Target, a YjcQ family protein from Bacillota: MAKDDYFVIAYKILAYLYANLKACEDLDVETIMHNSPYIDIGESYWCYIIEHLLKDGYIEGISIKNGLDGFVYISNLDKIRITPLGIEFLKSESTMQKAKDFLKDIKAMIPMI

Starting binder, a nanobody (VHH): DVQLVESGGGLVQAGGSLRLSCAASGFTFKFYPMYWGRQAPGKGREWVSGINSDGSRTAYASSVKGRFTISRDNAKNTLYLQMNNLKPEDTALYYCVKDKEPYTGLIVVDEDDAYWGQGTQVTVSS

Structure prediction before any mutation:
Amino acid sequence: MAKDDYFVIAYKILAYLYANLKACEDLDVETIMHNSPYIDIGESYWCYIIEHLLKDGYIEGISIKNGLDGFVYISNLDKIRITPLGIEFLKSESTMQKAKDFLKDIKAMIPMI
Amino acid sequence: DVQLVESGGGLVQAGGSLRLSCAASGFTFKFYPMYWGRQAPGKGREWVSGINSDGSRTAYASSVKGRFTISRDNAKNTLYLQMNNLKPEDTALYYCVKDKEPYTGLIVVDEDDAYWGQGTQVTVSS
């Protein structure tokens, strides 16, 4: 897998959201933003990933907005939450286990996960 | 506490140039899009330009496109507006603007849901 693989980035986001949900802690949105040192991918690709996690039903609470530059962006990011379907995906999907193992091997896990 | 402090305004002849600066503090500047707004005498506030968090995307109001350039220096927590070929209709109080909501991208900022600085006056004489 690569550091910017779709399922690697999805794992980081979903696992962080799940950890925050379980800990009953306030979400640090900056941790999962595209230019976070833990994510570090292009904004358009990040928006693509977030959009599809939303459409697949794995996350909720955010909105997709038309931008002033003609691109689609994410708003209400502080309200992002993992869904039960997202938790099932995170725990049961073989691509999530592979992403987890990859991140352990390169020591690139988000803190708190 | 979010603080936005504009500077660089002044009196200039039509066709002239000015560079505005905005010193930002109280938040992690590099994660957020930033905007310039303005208010001309007797008019409401209007957006002028916006720049996304890493500066890779910009947007401009049609009235300033091609004349104004927005930029940012994330290492210095500073937003800029280079204004060239200034016209009398550019006369306004110019504001540095940050949306209160945490998000990425260049989206429409609700005036009431944003932080505005105190502004810097730009006056363009004929």
């Amino acid at each position: 897998m690569a550091k910017d693989d779709y399922f690697v980035i999805a794992y980081k986001i979903l696992a962080y959201l799940y950890a925050n949900l379980k800990a009953c802690e306030d979400l640090d949105v900056e941790t999962i933003m595209h230019n976070s040192p833990y994510i570090d991918i292009g904004e358009s690709y990040w928006c693509y990933i977030i959009e599809h996690l939303l459409k697949d039903g794995y996350i909720e609470g955010i909105s997709i907005k038309n931008g002033l530059d003609g691109f689609v962006y994410i708003s209400n990011l502080d309200k992002i939450r993992i869904t039960p379907l997202g938790i099932e995906f995170l725990k049961s999907e073989s691509t999530m286990q592979k992403a987890k193992d990859f991140l352990k091997d390169i020591k690139a896990m988000i803190p708190m996960i | 506490d979010v603080q936005l402090v504009e500077s660089g305004g002044g009196l200039v002849q039509a066709g002239g140039s000015l560079r505005l600066s905005c010193a930002a503090s109280g938040f992690t500047f590099k994660f957020y899009p930033m905007y310039w707004g303005r208010q001309a005498p007797g008019k409401g506030r209007e957006w002028v330009s916006g720049i996304n968090s890493d500066g890779s995307r910009t947007a401009y109001a049609s009235s300033v496109k091609g004349r104004f350039t927005i930029s940012r220096d994330n290492a210095k927590n500073t937003l800029y507006l280079q204004m060239n070929n200034l016209k009398p209709e550019d006369t306004a109080l110019y504001y540095c603007v940050k949306d209160k909501e945490p998000y990425t991208g260049l989206i429409v900022v609700d005036e009431d849901d944003a932080y505005w600085g105190q502004g810097t006056q730009v006056t363009v004489s004929s």

The site includes the target's helical residues Glu30, Glu43 and Trp46, a loop from Met33 to Ser36, and a stretch of strands and loops from Gly67 to Asp78. Residues are numbered sequentially along each chain, not by an antibody scheme. All structures and binding outcomes here are computed rather than measured. Each variant carries one mutation in the template, meaning the best binder so far.

## Variant 1: Arg57Gly

Q: The binder's Arg57, in CDR2, rests against target Phe71. Can Arg57Gly be regarded as beneficial for engaging the target?

A: No, it is predicted to be highly detrimental. No reliable binding pose emerges. Glycine has no side chain, so lost packing against Phe71 and lost positive charge near an acidic surface are both plausible causes.

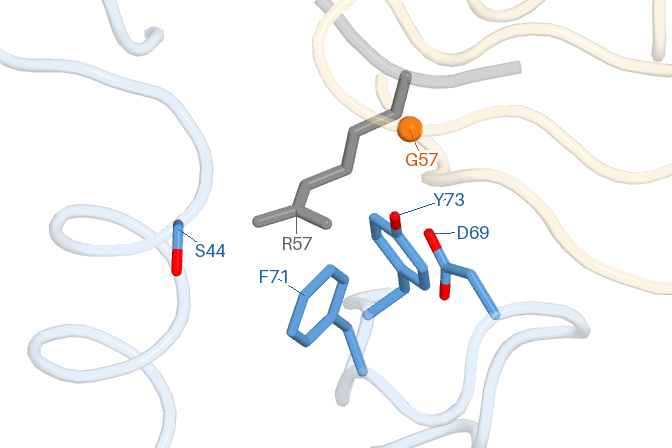
Arg57Gly near target Asp69, Phe71 and Tyr73, with the old side chain in gray, the new residue in orange and target residues in blue. Dashes in these pictures mark polar contacts in a single prediction; the text goes by what most predictions agree on, which may be fewer bonds.

## Variant 2: Thr28Leu

Q: In CDR1, Thr28 hydrogen-bonds to target Glu30. Is the Thr28Leu variant a stronger or weaker binder than the template?

A: Much weaker, by prediction. The binder can no longer be placed with confidence. Leucine is larger and has no hydroxyl, which probably makes it a poor neighbor for a carboxylate.

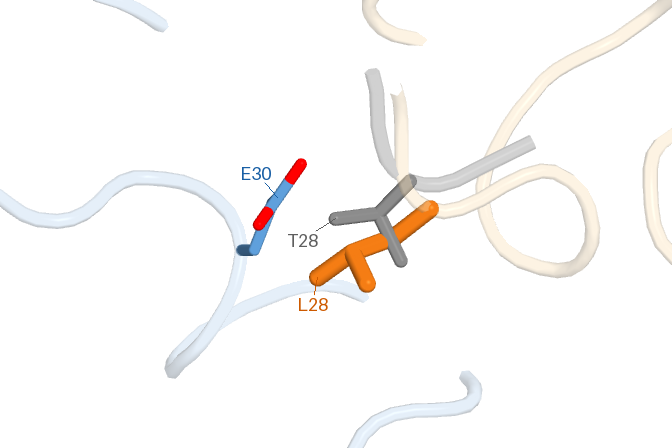
Thr28Leu beside target Glu30.

## Variant 3: Tyr32Phe

Q: Tyr32 of CDR1 also hydrogen-bonds to target Glu30. What, is the predicted binding consequence of Tyr32Phe?

A: Decline, and a large one. The modelled complex becomes uncertain. Since phenylalanine keeps the ring and lacks only the hydroxyl, the bond to Glu30 is likely what is missed.

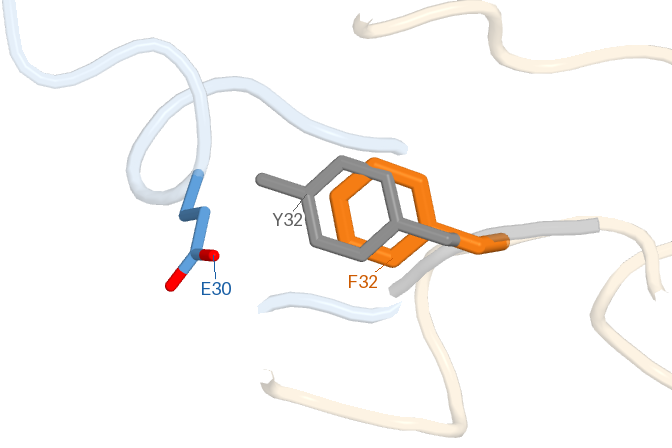
Tyr32Phe beside target Glu30.

## Variant 4: Asn52Lys

Q: Asn52, in CDR2, forms a hydrogen bond with target Glu43. After Asn52Lys, how well does this binder bind?

A: Far less well than before, the prediction suggests, and without a dependable pose. Lysine complements glutamate in charge, but its long side chain may not fit where the compact amide sits.

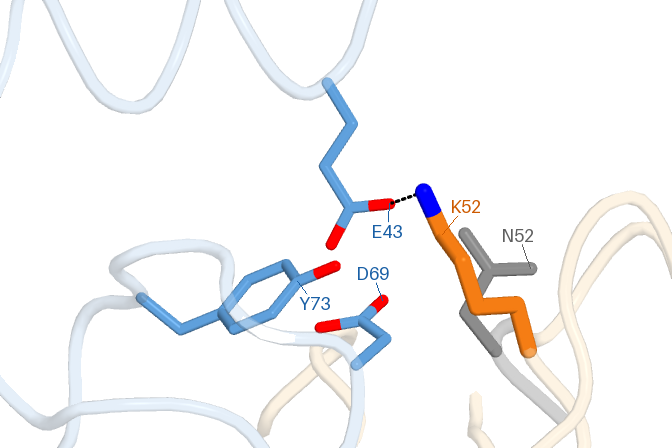
Asn52Lys with target Glu43, Asp69 and Tyr73.

## Variant 5: Gly105Arg

Q: The backbone of Gly105, in CDR3, hydrogen-bonds to target Glu43. Does Gly105Arg benefit engagement of the target?

A: No, it is computed to be severely detrimental, leaving the binding geometry unresolved. Glycine allows close approach and unusual backbone angles, and arginine probably interferes with one or both.

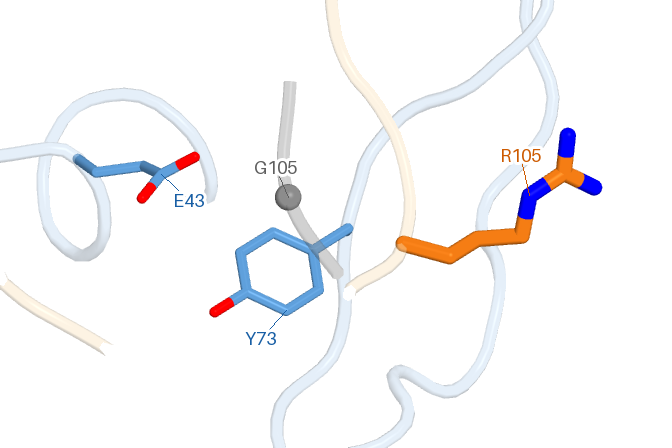
Gly105Arg laid onto the template's pose, with target Glu43 and Tyr73.

## Variant 6: Arg57Thr

Q: Arg57Thr replaces the CDR2 arginine lying against target Phe71 with a short, branched, polar residue. Is this variant stronger or weaker than the template?

A: Far weaker in the prediction, with no convincing placement on the target. Like glycine, threonine lacks arginine's reach and charge, suggesting that at least one of these matters here.

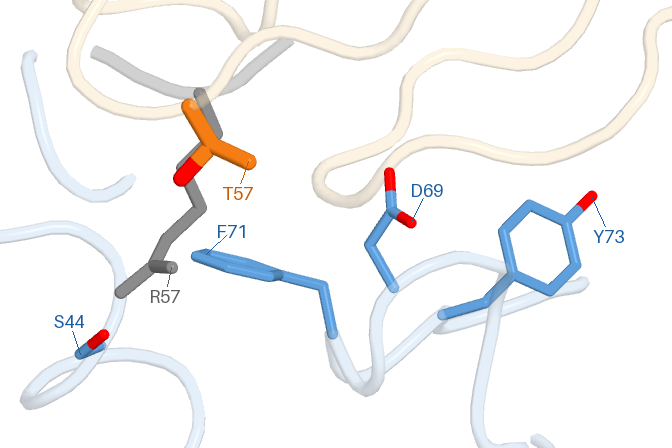
Arg57Thr with target Ser44, Asp69, Phe71 and Tyr73.

## Variant 7: Phe31His

Q: Phe31 of CDR1 nestles among target Glu30, Met33, Asn35 and Ser36. Which word describes the modelled effect of Phe31His on binding?

A: Decline. The drop is steep, and the pose is too uncertain to interpret. The smaller, more polar histidine ring presumably covers this patch less well.

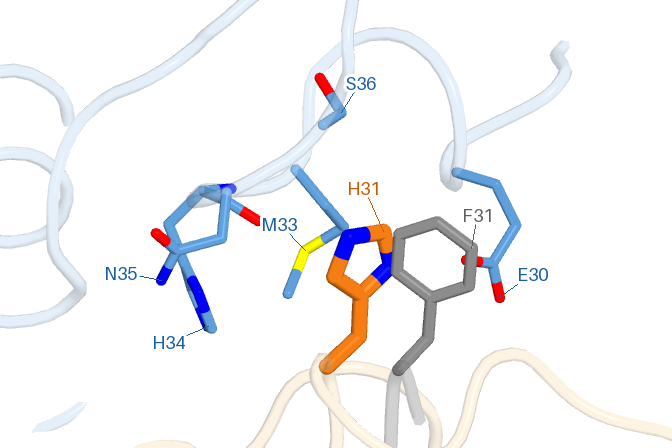
Phe31His with target Glu30 and the loop from Met33 to Ser36.

## Variant 8: Ile107Trp

Q: Ile107, in CDR3, leans on target Tyr73. How well is the binder expected to bind after Ile107Trp?

A: Probably less well than before. Tryptophan keeps the Tyr73 contact and reaches target Lys65. However, binder Lys30 loses its backbone hydrogen bond to target Asn35, and binder Tyr103 leaves target Ser75. Accommodating the broad, rigid ring seems to unsettle other parts of the interface.

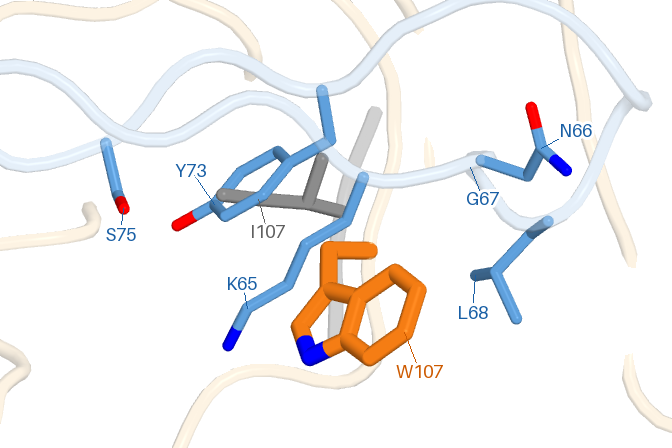
Ile107Trp with target Lys65, Leu68, Tyr73 and Ser75.

## Variant 9: Thr28Ser

Q: Thr28Ser removes a methyl group from a CDR1 residue that hydrogen-bonds to target Glu30. Can it be regarded as beneficial?

A: No, it is predicted to be inconsequential, and the template stays. Serine keeps the bond, while binder Ile107 picks up a contact with target Lys65. Taken with the leucine result, this suggests that a small residue with a hydroxyl is enough.

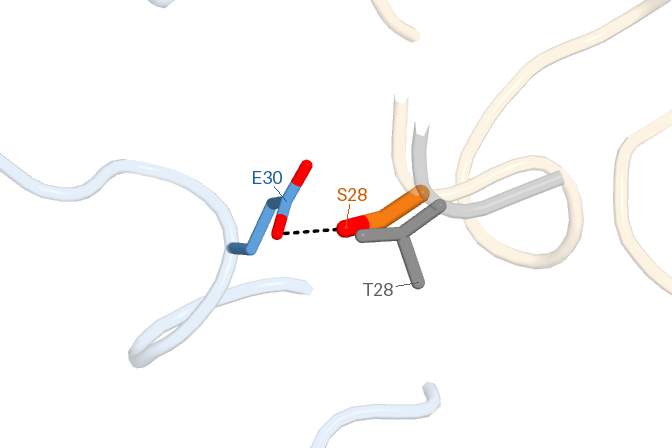
Thr28Ser beside target Glu30.

## Variant 10: Ile107Arg

Q: Ile107Arg puts a long, charged side chain where the CDR3 isoleucine meets target Tyr73. Is the variant a stronger or weaker binder than the template?

A: Stronger, as computed, and it becomes the template. Arginine still lies against Tyr73. Binder Ser53 gains a hydrogen bond to target Glu43, and binder Lys30 now bonds to the backbone of target Asn35 instead of using its own backbone. Flexible arginine may fit more easily than tryptophan, and its charge may suit the generally acidic site, although it forms no salt bridge.

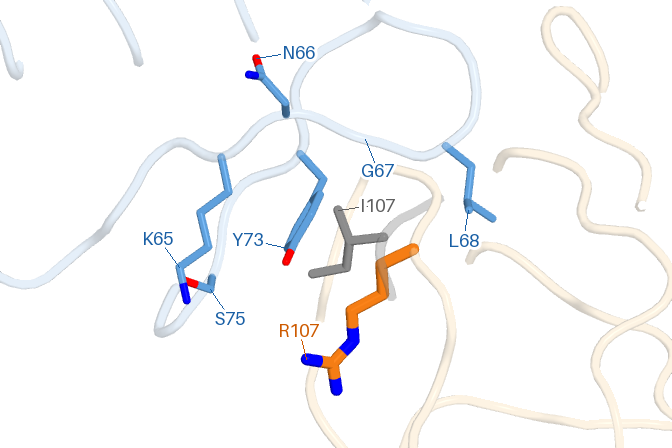
Ile107Arg with target Lys65, Leu68, Tyr73 and Ser75.

## Variant 11: Thr104Ile

Q: In this template, Thr104 of CDR3 sits against target Met33 and Trp46. What binding consequence is predicted for Thr104Ile?

A: None to speak of, so threonine stays. Isoleucine keeps those contacts, also touches target His34, Glu43 and Leu77, and makes a backbone-to-backbone hydrogen bond with target Ile74. The contacts do not explain why this wider reach brings no gain.

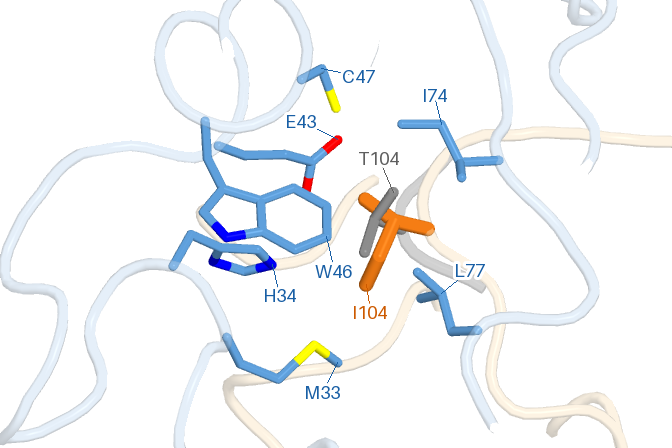
Thr104Ile among target Met33, His34, Glu43, Trp46, Ile74 and Leu77.

## Variant 12: Phe31His

Q: With Arg107 in the binder, Phe31 of CDR1 contacts target Glu30, Met33 and Ser36. After Phe31His in this setting, how well does it bind?

A: Much less well than before, according to the prediction. Histidine hydrogen-bonds to Glu30 and stays against Met33, but no longer touches Ser36. In both templates, the larger nonpolar ring appears to be worth more than any polar contact histidine offers.

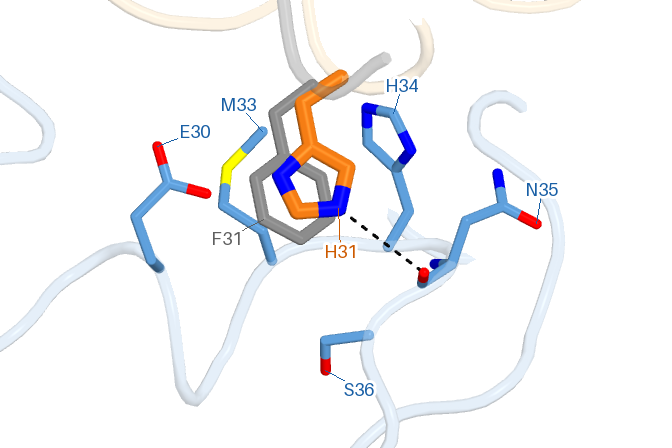
Phe31His with target Glu30, Met33, His34, Asn35 and Ser36.

## Variant 13: Tyr103Trp

Q: Tyr103, in CDR3, lies along target Ile74 and Ser75. Is Tyr103Trp beneficial for engaging the target?

A: No, its modelled effect is detrimental. Tryptophan only grazes target Met33 and Leu77, and binder Ala59 loses contact with target Leu68. The larger ring is probably too bulky to lie along the strand as tyrosine does.

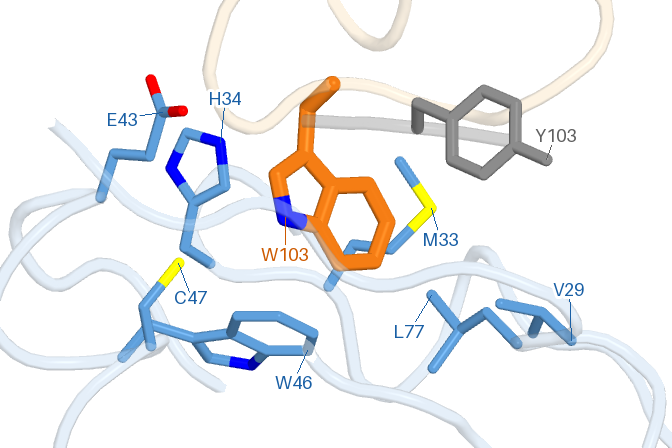
Tyr103Trp near target Met33, Trp46 and Leu77, with the template laid onto the variant's pose.

## Variant 14: Tyr103Ile

Q: Tyr103Ile trades the same CDR3 ring, next to target Ile74 and Ser75, for a branched aliphatic side chain. Is this variant stronger or weaker than the template?

A: Stronger by prediction, so the mutation joins Ile107Arg in the template. Isoleucine settles against target Tyr73 and Ser75, and binder Pro102 gains contact with target Leu77. A compact hydrophobic residue seems to let the loop fit the strand better than either aromatic does.

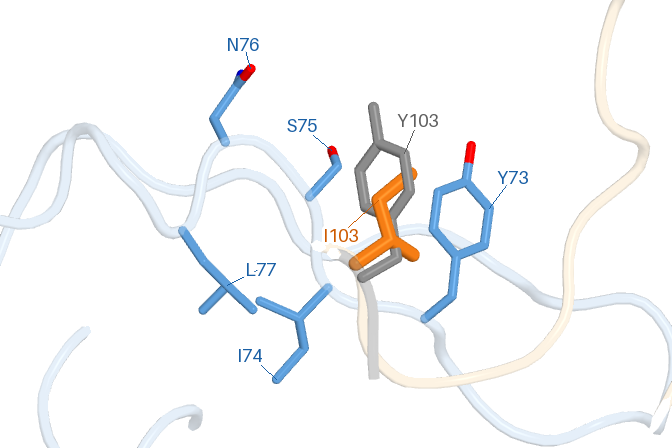
Tyr103Ile with the target stretch from Tyr73 to Leu77.

## Variant 15: Gly105Pro

Q: Gly105 of CDR3 still bonds through its backbone to target Glu43. What verdict sums up the computed binding effect of Gly105Pro?

A: Decline. It is a large one, and no trustworthy pose remains. Proline has no backbone NH to donate and restricts the loop's shape. Together with the arginine result, this points to a need for glycine itself.

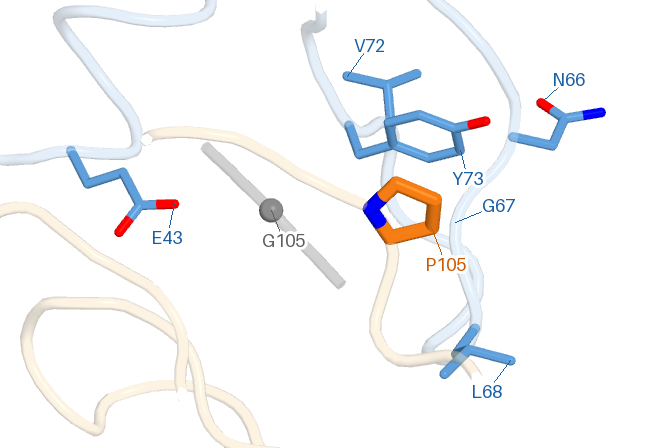
Gly105Pro laid onto the template's pose, with target Glu43, Gly67, Leu68 and Tyr73.

## Variant 16: Pro102Tyr

Q: Pro102, in CDR3, touches target Leu77 and Asp78. How well is the binder expected to bind after Pro102Tyr?

A: Probably far less well than before. The pose shifts, placing the tyrosine against target Lys65, Tyr73, Ile74 and Ser75. Binder Ile103 leaves target Ser75 for Met33 and Trp46 and pairs its backbone with that of target Ile74. Binder Lys30 and framework Trp47 lose their contacts with target Asn35 and Leu68, respectively. Proline likely holds CDR3 in a shape that lets the whole interface engage at once.

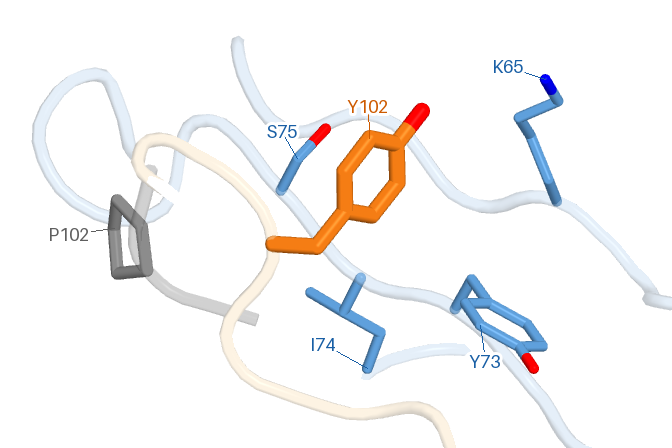
Pro102Tyr near target Lys65, Tyr73, Ile74 and Ser75, with the template laid onto the variant's pose.

## Variant 17: Tyr32His

Q: Tyr32 of CDR1 both rests against target Glu30 and hydrogen-bonds to it. Can Tyr32His be regarded as beneficial?

A: No, it is predicted to be detrimental. Histidine makes only glancing contact with Glu30. Binder Pro102 gains a backbone-to-backbone hydrogen bond with target Leu77, and binder Ile103 touches target Ile74, but these apparently do not compensate. As with phenylalanine, the likely loss is a hydroxyl held far enough out to reach the carboxylate.

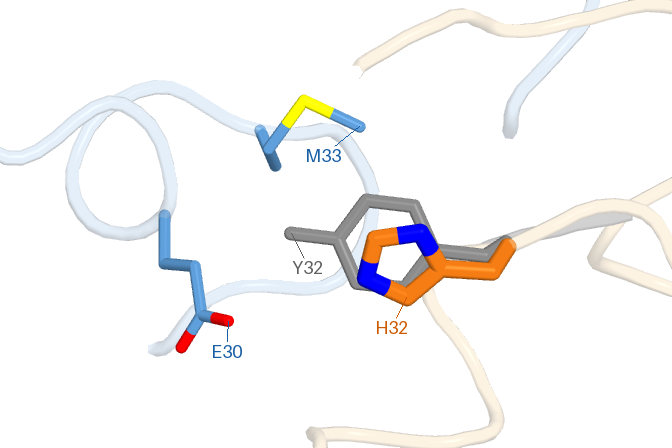
Tyr32His with target Glu30 and Met33.

## The best design

The best design carries Ile107Arg and Tyr103Ile. It is predicted to bind far better than the starting nanobody, and its interface is modelled with confidence.

Final sequence: DVQLVESGGGLVQAGGSLRLSCAASGFTFKFYPMYWGRQAPGKGREWVSGINSDGSRTAYASSVKGRFTISRDNAKNTLYLQMNNLKPEDTALYYCVKDKEPITGLRVVDEDDAYWGQGTQVTVSS

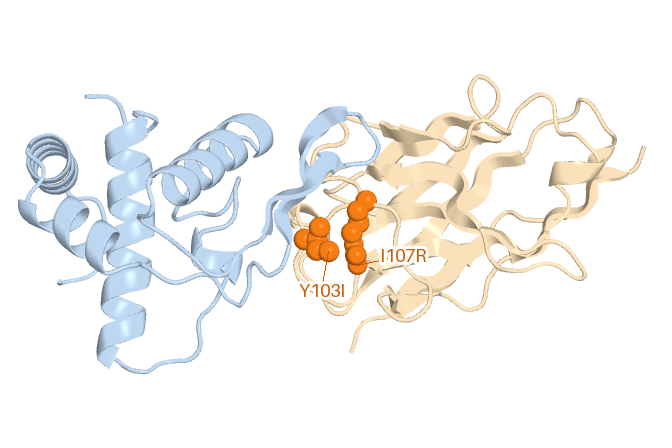
The whole final complex, with the target in pale blue, the binder in pale orange and the binder's Ile103 and Arg107 side chains as orange spheres.

## What this target wants from a binder

The predictions favor well-placed hydrogen-bond donors around the target's glutamates. Target Glu30 is best served by tyrosine at binder position 32 and threonine or serine at 28, with the nonpolar ring of binder Phe31 covering the adjacent loop. Target Glu43 accepts hydrogen bonds from binder Ser53 and the backbone of binder Gly105. Nearby, asparagine is preferred to lysine at binder position 52. Binder Arg57 is also worth keeping: in the final model it lies against target Phe71 and forms salt bridges with target Glu43 and Asp69.

Along the target's strands, the predictions favor a close-fitting CDR3, with proline at 102, compact isoleucine at 103 and flexible arginine at 107 against target Tyr73. Position 104 accepts threonine or isoleucine. Binder Trp47, Ala59, Leu106 and Val108 gather around target Leu68, although no variant tests them.

The changes to avoid, by these predictions, are removing the hydroxyls that face target Glu30, putting histidine at binder position 31, shortening binder Arg57, replacing binder Pro102 or Gly105, and placing tryptophan at 103 or 107. Added positive charge seems to help only where it fits, and new contacts alone do not ensure stronger predicted binding.